Biochemist: Which surface does this nanobody cover? The target is a HicB-like antitoxin domain-containing protein from Rhodospirillales.

Target: MQKTFPVVIETDEAGGYSAFFPDLPGCAGAGDTVEECYSDATQALVMHLAGMLEDGDPIPDATRLADVVVDDDVQVADLLLVTATVPGRKTRINTTLDSALLAAIDGVTTNRSAFLEDAALAELKRRNSAP

Starting nanobody: QVQLQESGGGLVQAGGSLRLSCAASGSDFSNGRMGWYRQAPGKQREFVAISVRSSTRYAGSVKGRFTISRDNAKNTVYLQMNSLEPEDTAVYYCNVFRLGSEYWGQGTQVTVSA

Predicted structure:
């Protein structure tokens, strides 16, 4: 499924950035630039929503960007929308894979689509892990 | 090999205080999120507090009673819990997130007796 939430990007005294989602307490990002902070916040949103779905928690309605209230003592760098695609709704795609690879996959699973999805998630995590 | 080591839990009477610590190793989380969640028996895990760089956020139920802080030189986050109530009884989990990766501690029990 796809969900969009406002994020408040704050500057801090050290010249870095923090991102907080008004609708999702505990969902936050950080970075040395606004772009890094936004990217980190996007990844954080995906993980946060996935966890809520796994736990059976209802996902809140998003606050409209125009309705976001920010405390007076916060130094706002940006107020942006973040869209996350989260497992929980399936979208049909068409793709082509090596036939020998497909045979190997079918040899270890009875659900090809689930296997491919799990593999893609694992690879995304690997690319996002620092060391 | 990120590892989180929690400490500071225990039994305390209502109105008392505890300080939780969570030391991270294997990566530097100065630019990451460090925080605390808790889970009472039979309930869902809930957000308690988070520190992101110099900013903090708290659950409404703990504002004014709990204070999160961090020591980046020690790669450690703390949760000072004052004015504890029986409703604060839970397993408290340290949580860190950086660059798309999330890590959880094993949890430390906090029990607040009436």
């Amino acid at each position: 499924m796809q969900k969009t939430f406002p994020v408040v990007i704050e500057t801090d005294e050290a010249g870095g950035y923090s991102a907080f989602f008004p609708d999702l307490p505990g969902c936050a990002g950080a970075g040395d630039t606004v772009e890094e902070c936004y990217s980190d916040a996007t990844q954080a949103l995906v993980m946060h929503l996935a966890g809520m779905l796994e736990d059976g928690d209802p996902i809140p309605d998003a606050t409209r960007l125009a309705d976001v209230v920010v405390d007076d003592d916060v130094q706002v760098a940006d107020l942006l929308l973040v869209t996350a695609t989260v497992p929980g709704r399936k979208t049909r795609i068409n793709t082509t894979l090596d036939s020998a690879l497909l045979a190997a996959i079918d040899g270890v699973t009875t659900n090809r689509s689930a296997f491919l999805e799990d593999a893609a998630l694992a690879e995304l995590k690997r690319r996002n892990s620092a060391p | 090999q990120v590892q989180l080591q929690e400490s500071g839990g225990g039994l305390v009477q209502a109105g008392g205080s505890l300080r939780l610590s969570c030391a991270a190793s294997g990566s530097d989380f100065s630019n990451g999120r460090m925080g605390w969640y808790r889970q009472a028996p039979g309930k869902q895990r809930e957000f308690v507090a988070i520190s992101v760089r110099s900013s903090t956020r708290y659950a409404g139920s703990v504002k004014g009673r709990f204070t999160i802080s961090r020591d980046n030189a020690k790669n450690t986050v703390y949760l000072q819990m004052n004015s504890l109530e029986p409703e604060d009884t839970a397993v408290y989990y340290c949580n860190v997130f950086r660059l798309g990766s999330e890590y959880w501690g094993q949890g430390t029990q906090v029990t607040v007796s009436a």

Structural biologist: It covers strands bearing the target's Ser18 and Phe20, an acidic rim of Glu10, Asp12, Glu13 and Asp32, and a helix carrying Met47. Numbering is sequential along each chain, without an antibody scheme. All structures and outcomes here are computed predictions, untested by experiment.

Biochemist: Call the best design so far the parent. Briefly, what does the first trial, N31H/S54D, do to binding?

Structural biologist: It impairs predicted binding. Binder position 31, in CDR1, only grazes the target's Ala30 either way. In CDR2, Asp54 puts a negative charge beside the target's Asp12. Repulsion is plausible, though neither mutation is isolated.

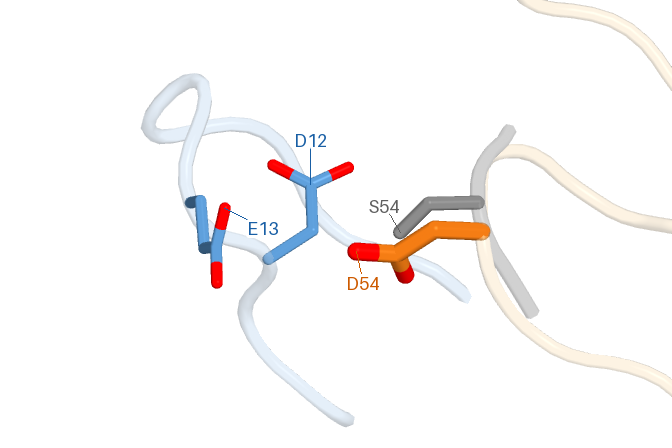
S54D beside target Asp12 and Glu13, with the old side chain gray, the new one orange and target residues blue. Only one of the repeated predictions is pictured each time, with dashes for its possible hydrogen bonds; some don't hold up in repeat predictions, and the text doesn't count them.

Biochemist: Tell me whether S55R/R57H affects binding.

Structural biologist: It seems to: modelled binding improves, and this becomes the parent. Arg55 replaces serine's hydrogen bond to the target's Glu10 with salt bridges to Glu10 and Glu13, and lies against Ser18 and Phe20. The binder's His57 hydrogen-bonds to Glu10, where arginine made a salt bridge. The positive charge may be better placed now.

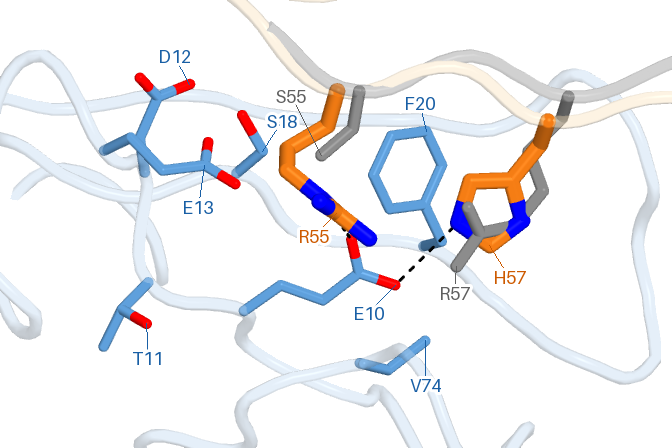
S55R/R57H with target Glu10, Glu13, Ser18 and Phe20.

Biochemist: Is R53H an upgrade or a downgrade?

Structural biologist: A predicted downgrade. Arg53 in CDR2 forms a salt bridge with the target's Asp32 and rests against Asp12, Ala30 and Gly31. Histidine, shorter and mostly neutral, loses the bridge and only skims that patch.

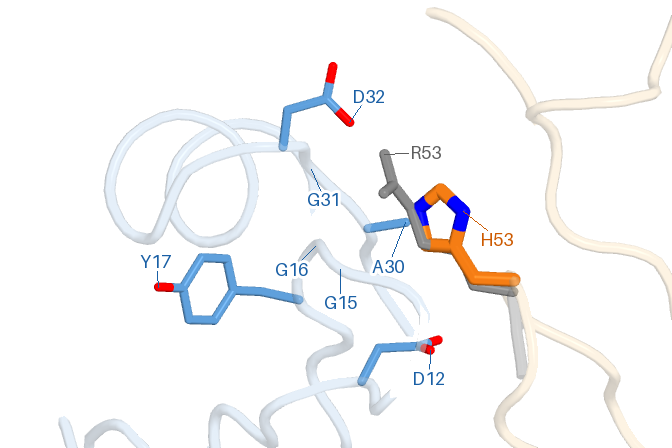
R53H with target Asp12, Ala30, Gly31 and Asp32.

Biochemist: How would you classify R55A/H57E: affinity-enhancing, affinity-reducing or neutral?

Structural biologist: Affinity-reducing, by prediction. Ala55 still touches the target's Phe20 but loses both salt bridges. Glu57 gives up the hydrogen bond to the target's Glu10 for one to the Gly26 backbone. Together they make CDR2 more negative, which probably suits the acidic rim poorly.

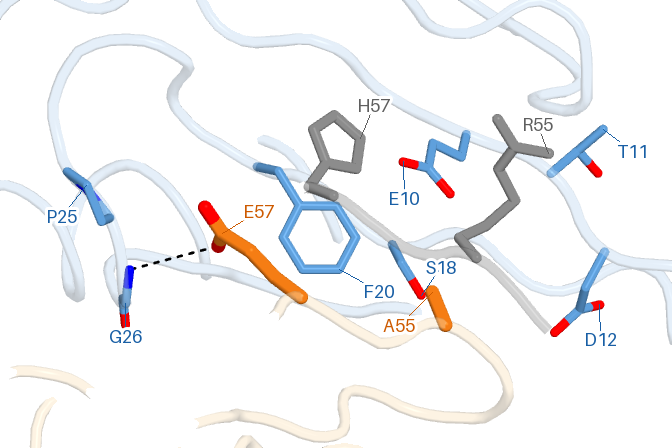
R55A/H57E with target Glu10, Phe20, Pro25 and Gly26.

Biochemist: Consider I50L/V52T. Does it raise, lower or preserve binding?

Structural biologist: It lowers predicted binding sharply. In the parent's CDR2, Ile50 sits against the target's Gly26, while Val52 covers the target's Ser18 and Phe20 and hydrogen-bonds to Ser18 through its backbone. The variant cannot be placed reliably, so no new contacts explain the drop. Shape or polarity may matter closely here.

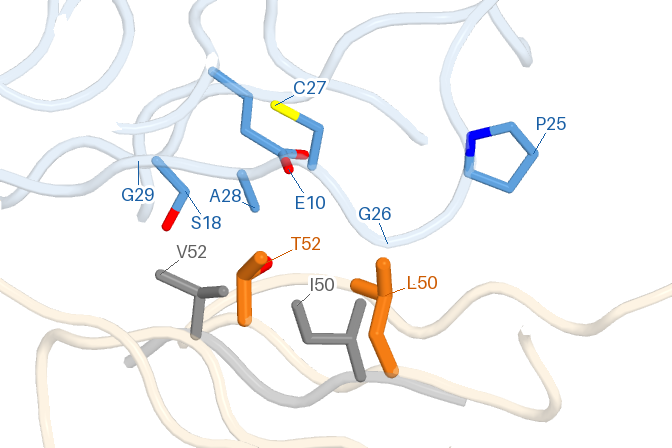
I50L/V52T with target Ser18, Pro25 and Gly26.

Biochemist: If H57W were built, would it beat the parent?

Structural biologist: Probably not; it is expected to fall short. Tryptophan keeps contact with the target's Phe20 but loses histidine's hydrogen bond to Glu10. The binder's Val52 also loses its backbone bond, suggesting that the larger ring disturbs the loop.

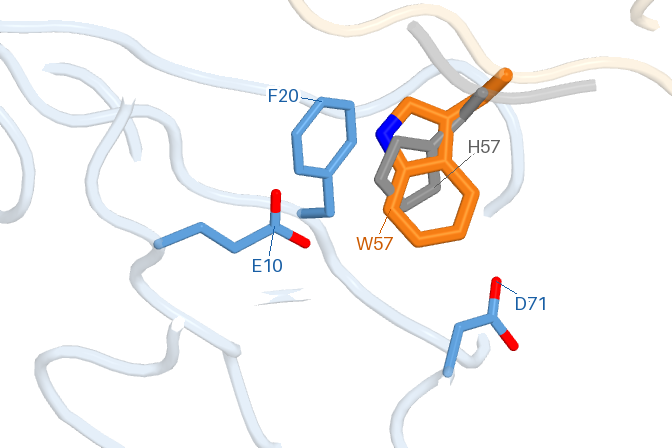
H57W with target Glu10, Phe20 and Asp71.

Biochemist: Briefly, S54I and binding?

Structural biologist: It badly impairs computed binding. Ser54 hydrogen-bonds to the target's Asp12 and Glu13. Isoleucine instead lies against Glu10, Thr11, Asp12 and Ser18, with a backbone bond to Ser18, while the binder's Val52, Arg53 and Arg55 each lose packing. A bulky nonpolar group seems to reseat the loop unfavorably.

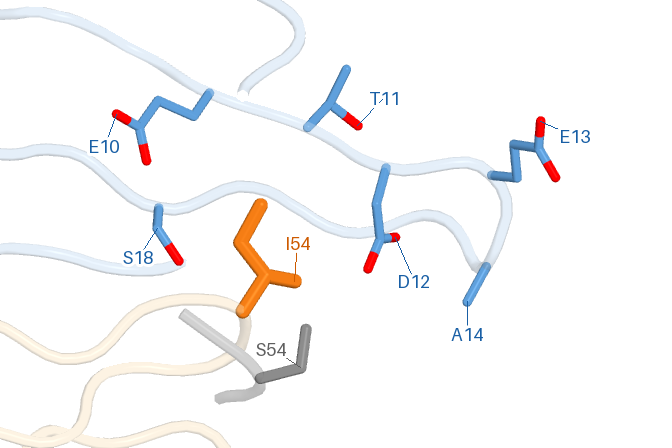
S54I with target Glu10, Asp12, Glu13 and Ser18.

Biochemist: Tell me whether R55G/F97V makes a difference.

Structural biologist: It seems to: predicted binding weakens greatly. Gly55 loses the salt bridges to the target's Glu10 and Glu13, along with the Phe20 contact. In CDR3, Val97 meets the target's Met47 as phenylalanine did. This trial alone cannot divide the blame.

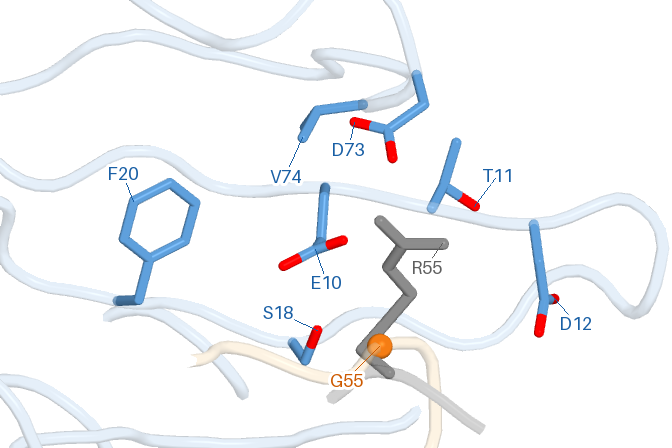
R55G with target Glu10, Ser18 and Phe20.

Biochemist: Is R55G alone an upgrade or a downgrade?

Structural biologist: A large predicted downgrade, so it does that harm without F97V. Glycine scarcely reaches the target's Glu10 and Ser18, and the binder's Val52 again comes away from target Phe20. Arginine may support the neighboring contacts as well as supplying charge.

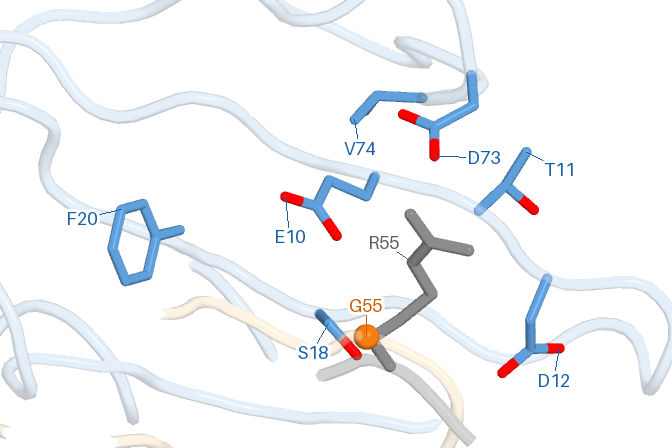
R55G with target Glu10, Asp12, Ser18 and Phe20.

Biochemist: Classify R33K for its effect on affinity.

Structural biologist: Affinity-enhancing in the model, and it is carried forward. The parent's Arg33, in CDR1, hydrogen-bonds to the backbone of the target's Gly26. Lysine bonds to the Ala28 backbone instead, nestles against Ala28 and Gly29, and gains a salt bridge to Asp40. The charge is unchanged, so geometry probably explains the gain.

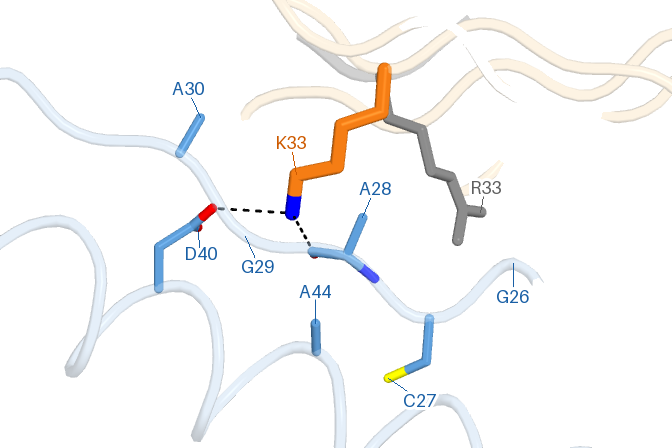
R33K with target Gly26, Ala28, Gly29 and Asp40.

Biochemist: Consider R55H. Does binding rise, fall or hold?

Structural biologist: It falls steeply in the prediction. Histidine hydrogen-bonds to the target's Ser18 and Thr11 backbone, but the salt bridge to Glu10 and the Phe20 contact disappear. The binder's Val52 loses its backbone bond too. New hydrogen bonds apparently cannot replace arginine's charge and reach.

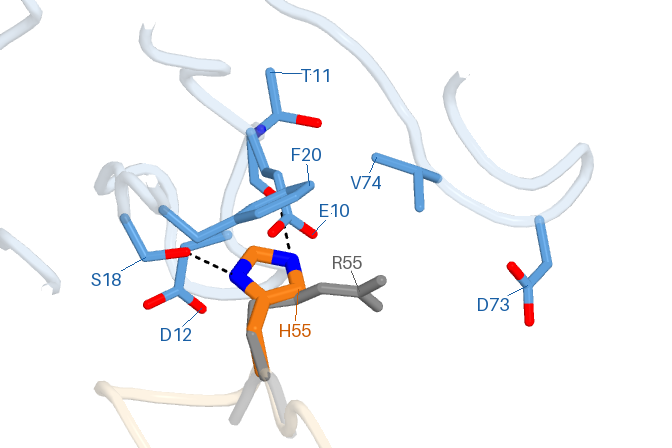
R55H with target Glu10, Thr11, Ser18 and Phe20.

Biochemist: Would S54T/F97I, if built, outdo the parent?

Structural biologist: Most likely, yes, by prediction, and it becomes the parent. Thr54 hydrogen-bonds to the side chain and backbone of the target's Glu13, where serine engaged Asp12. The binder's Arg53 gains a salt bridge to that aspartate, and Ile97 keeps the contact with target Met47. Neither mutation can take the credit alone.

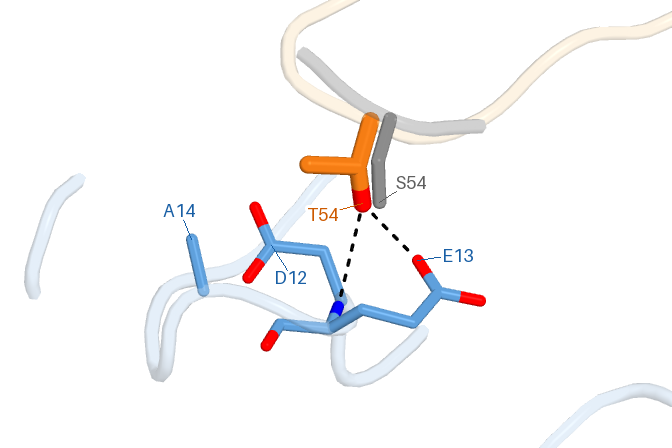
S54T with target Asp12, Glu13 and Ala14.

Biochemist: Briefly, what does V52S/T54Y do?

Structural biologist: It severely impairs predicted binding. No trustworthy arrangement emerges, so the new contacts are unknown. Serine removes the nonpolar bulk that covered the target's Ser18 and Phe20, and tyrosine may be too large beside Glu13, but both explanations are guesses.

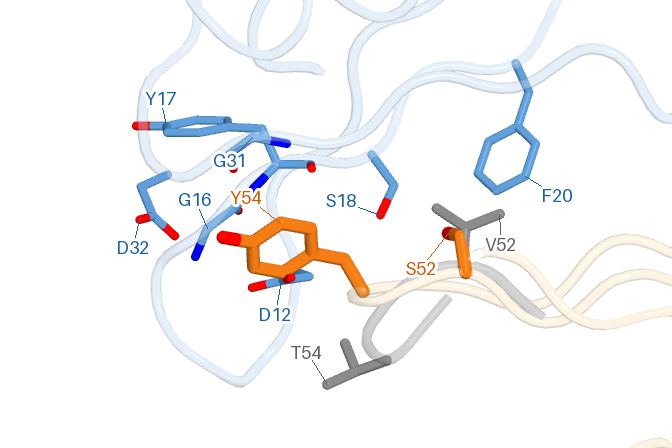
V52S/T54Y, laid onto the parent's pose, with target Asp12, Ser18 and Phe20.

Biochemist: Tell me whether R98S affects binding.

Structural biologist: It doesn't appear to; the prediction is about level, and the parent stays. Neither side chain at this CDR3 position makes lasting contact with the target.

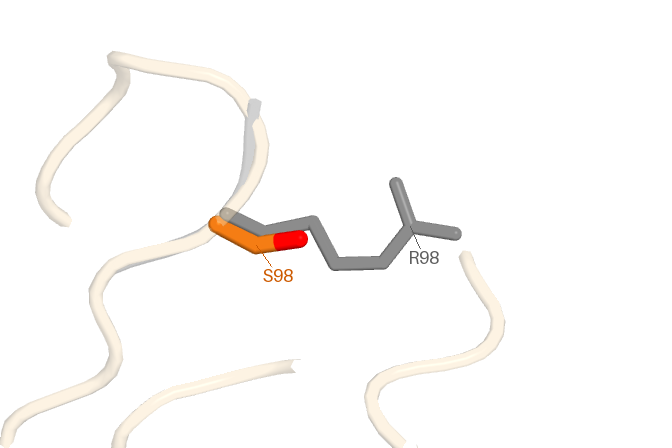
R98S, with no target residue close enough to draw.

Biochemist: Is R53N/G100T an upgrade or a downgrade?

Structural biologist: A major downgrade in the model. Asn53 loses the salt bridges to the target's Asp12 and Asp32, and the binder's Thr54 and Arg55 lose bonds to target Glu13. In CDR3, position 100 only brushes the target's helix before and after. That points toward R53N, as R53H also suggests, without isolating it.

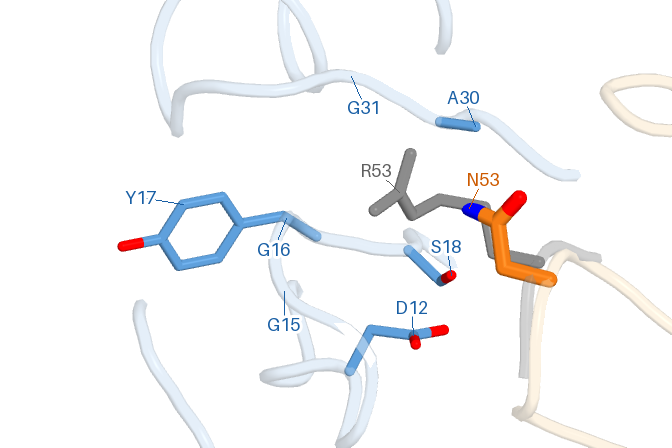
R53N with target Asp12, Tyr17, Ser18 and Ala30.

Biochemist: How do you classify K33R/T54S?

Structural biologist: Affinity-reducing, as computed. Arg33 keeps the bond to the target's Ala28 backbone but lacks the Asp40 salt bridge. Ser54 hydrogen-bonds to target Asp12 and Glu13, while the binder's Arg53 loses its bridge to Asp12. Either reversion could contribute.

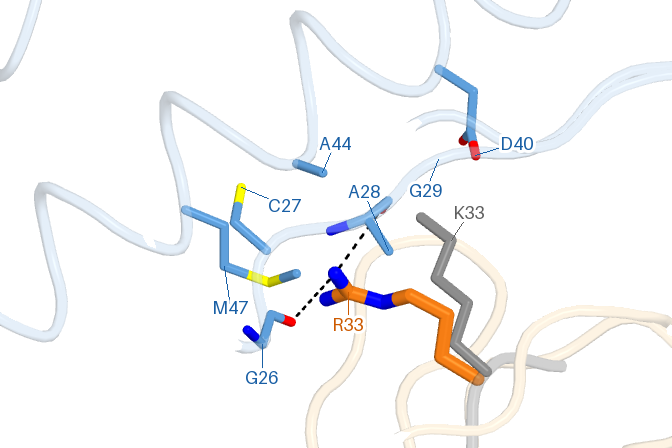
K33R with target Ala28, Gly29 and Asp40.

Biochemist: Consider Y58H. Does it raise, lower or preserve binding?

Structural biologist: It roughly preserves predicted binding and is not carried forward. Although this position adjoins the binder's His57 in CDR2, neither ring steadily engages the target.

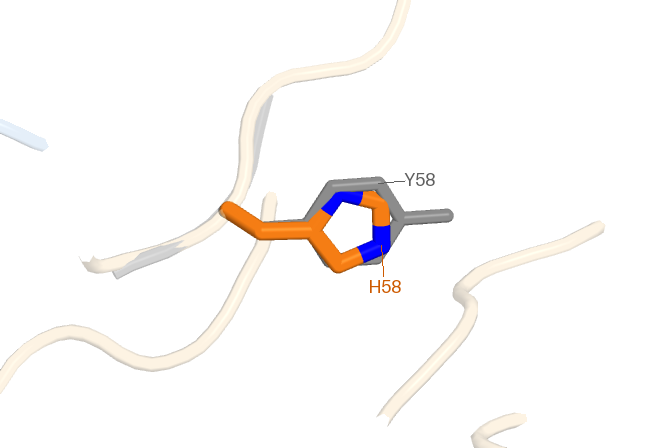
Y58H, with no target residue near enough to show.

Biochemist: Assuming T54E/H57R were built, would it beat the parent?

Structural biologist: Probably not; it is predicted to fall far short. Arg57 turns a hydrogen bond with the target's Glu10 into a salt bridge. But Glu54 brings negative charge beside target Asp12 and loses threonine's bonds to Glu13, and the binder's Arg55 loses its bridge there too. The resemblance to S54D suggests repulsion, though both acids come with a second mutation.

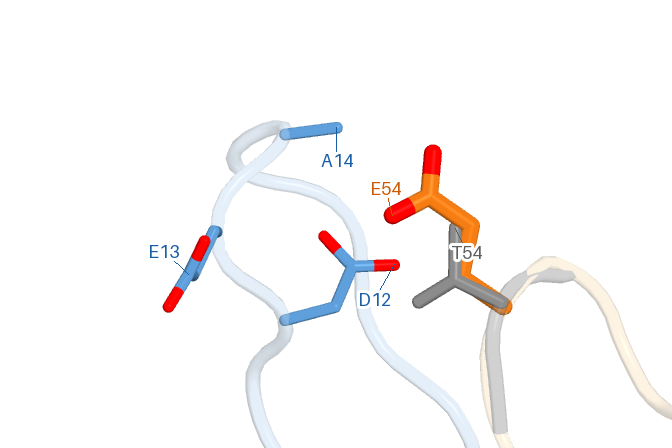
T54E with target Asp12, Glu13 and Ala14.

Biochemist: Which design is best overall?

Structural biologist: The one carrying R33K/S54T/S55R/R57H/F97I. It is predicted to bind far better than the start, with a confidently modelled interface.

Final nanobody: QVQLQESGGGLVQAGGSLRLSCAASGSDFSNGKMGWYRQAPGKQREFVAISVRTRTHYAGSVKGRFTISRDNAKNTVYLQMNSLEPEDTAVYYCNVIRLGSEYWGQGTQVTVSA

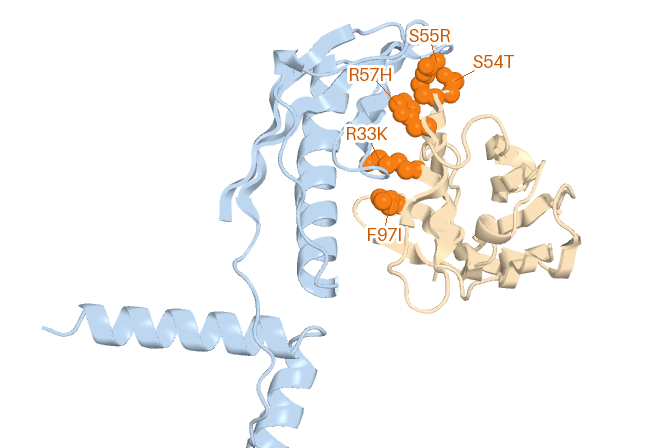
The whole final complex, target pale blue and binder pale orange, with side chains that differ from the start as orange spheres.

Biochemist: So what does this target want from a binder?

Structural biologist: The predictions favor a CDR2 that complements the acidic rim: Arg53 reaching the target's Asp12 and Asp32, and Arg55 reaching its Glu10 and Glu13. They favor a small hydroxyl side chain at binder position 54, histidine at 57 for target Glu10, and lysine at 33 for target Asp40.

Nonpolar contact comes from the binder's Ile50 and Val52 around target Phe20, and from Ile97 on target Met47. In the framework, Phe47 covers target Pro25 and Gly26, while Gln44 and Lys63 pair with target Asp57 and Asp71, though no trial probes these three.

The predictions argue against replacing either of those arginines, putting acid or bulk at binder position 54, or putting tryptophan at 57. Even a conservative pair of changes at 50 and 52 looks risky. Positive charge appears to help where it reaches an acidic partner.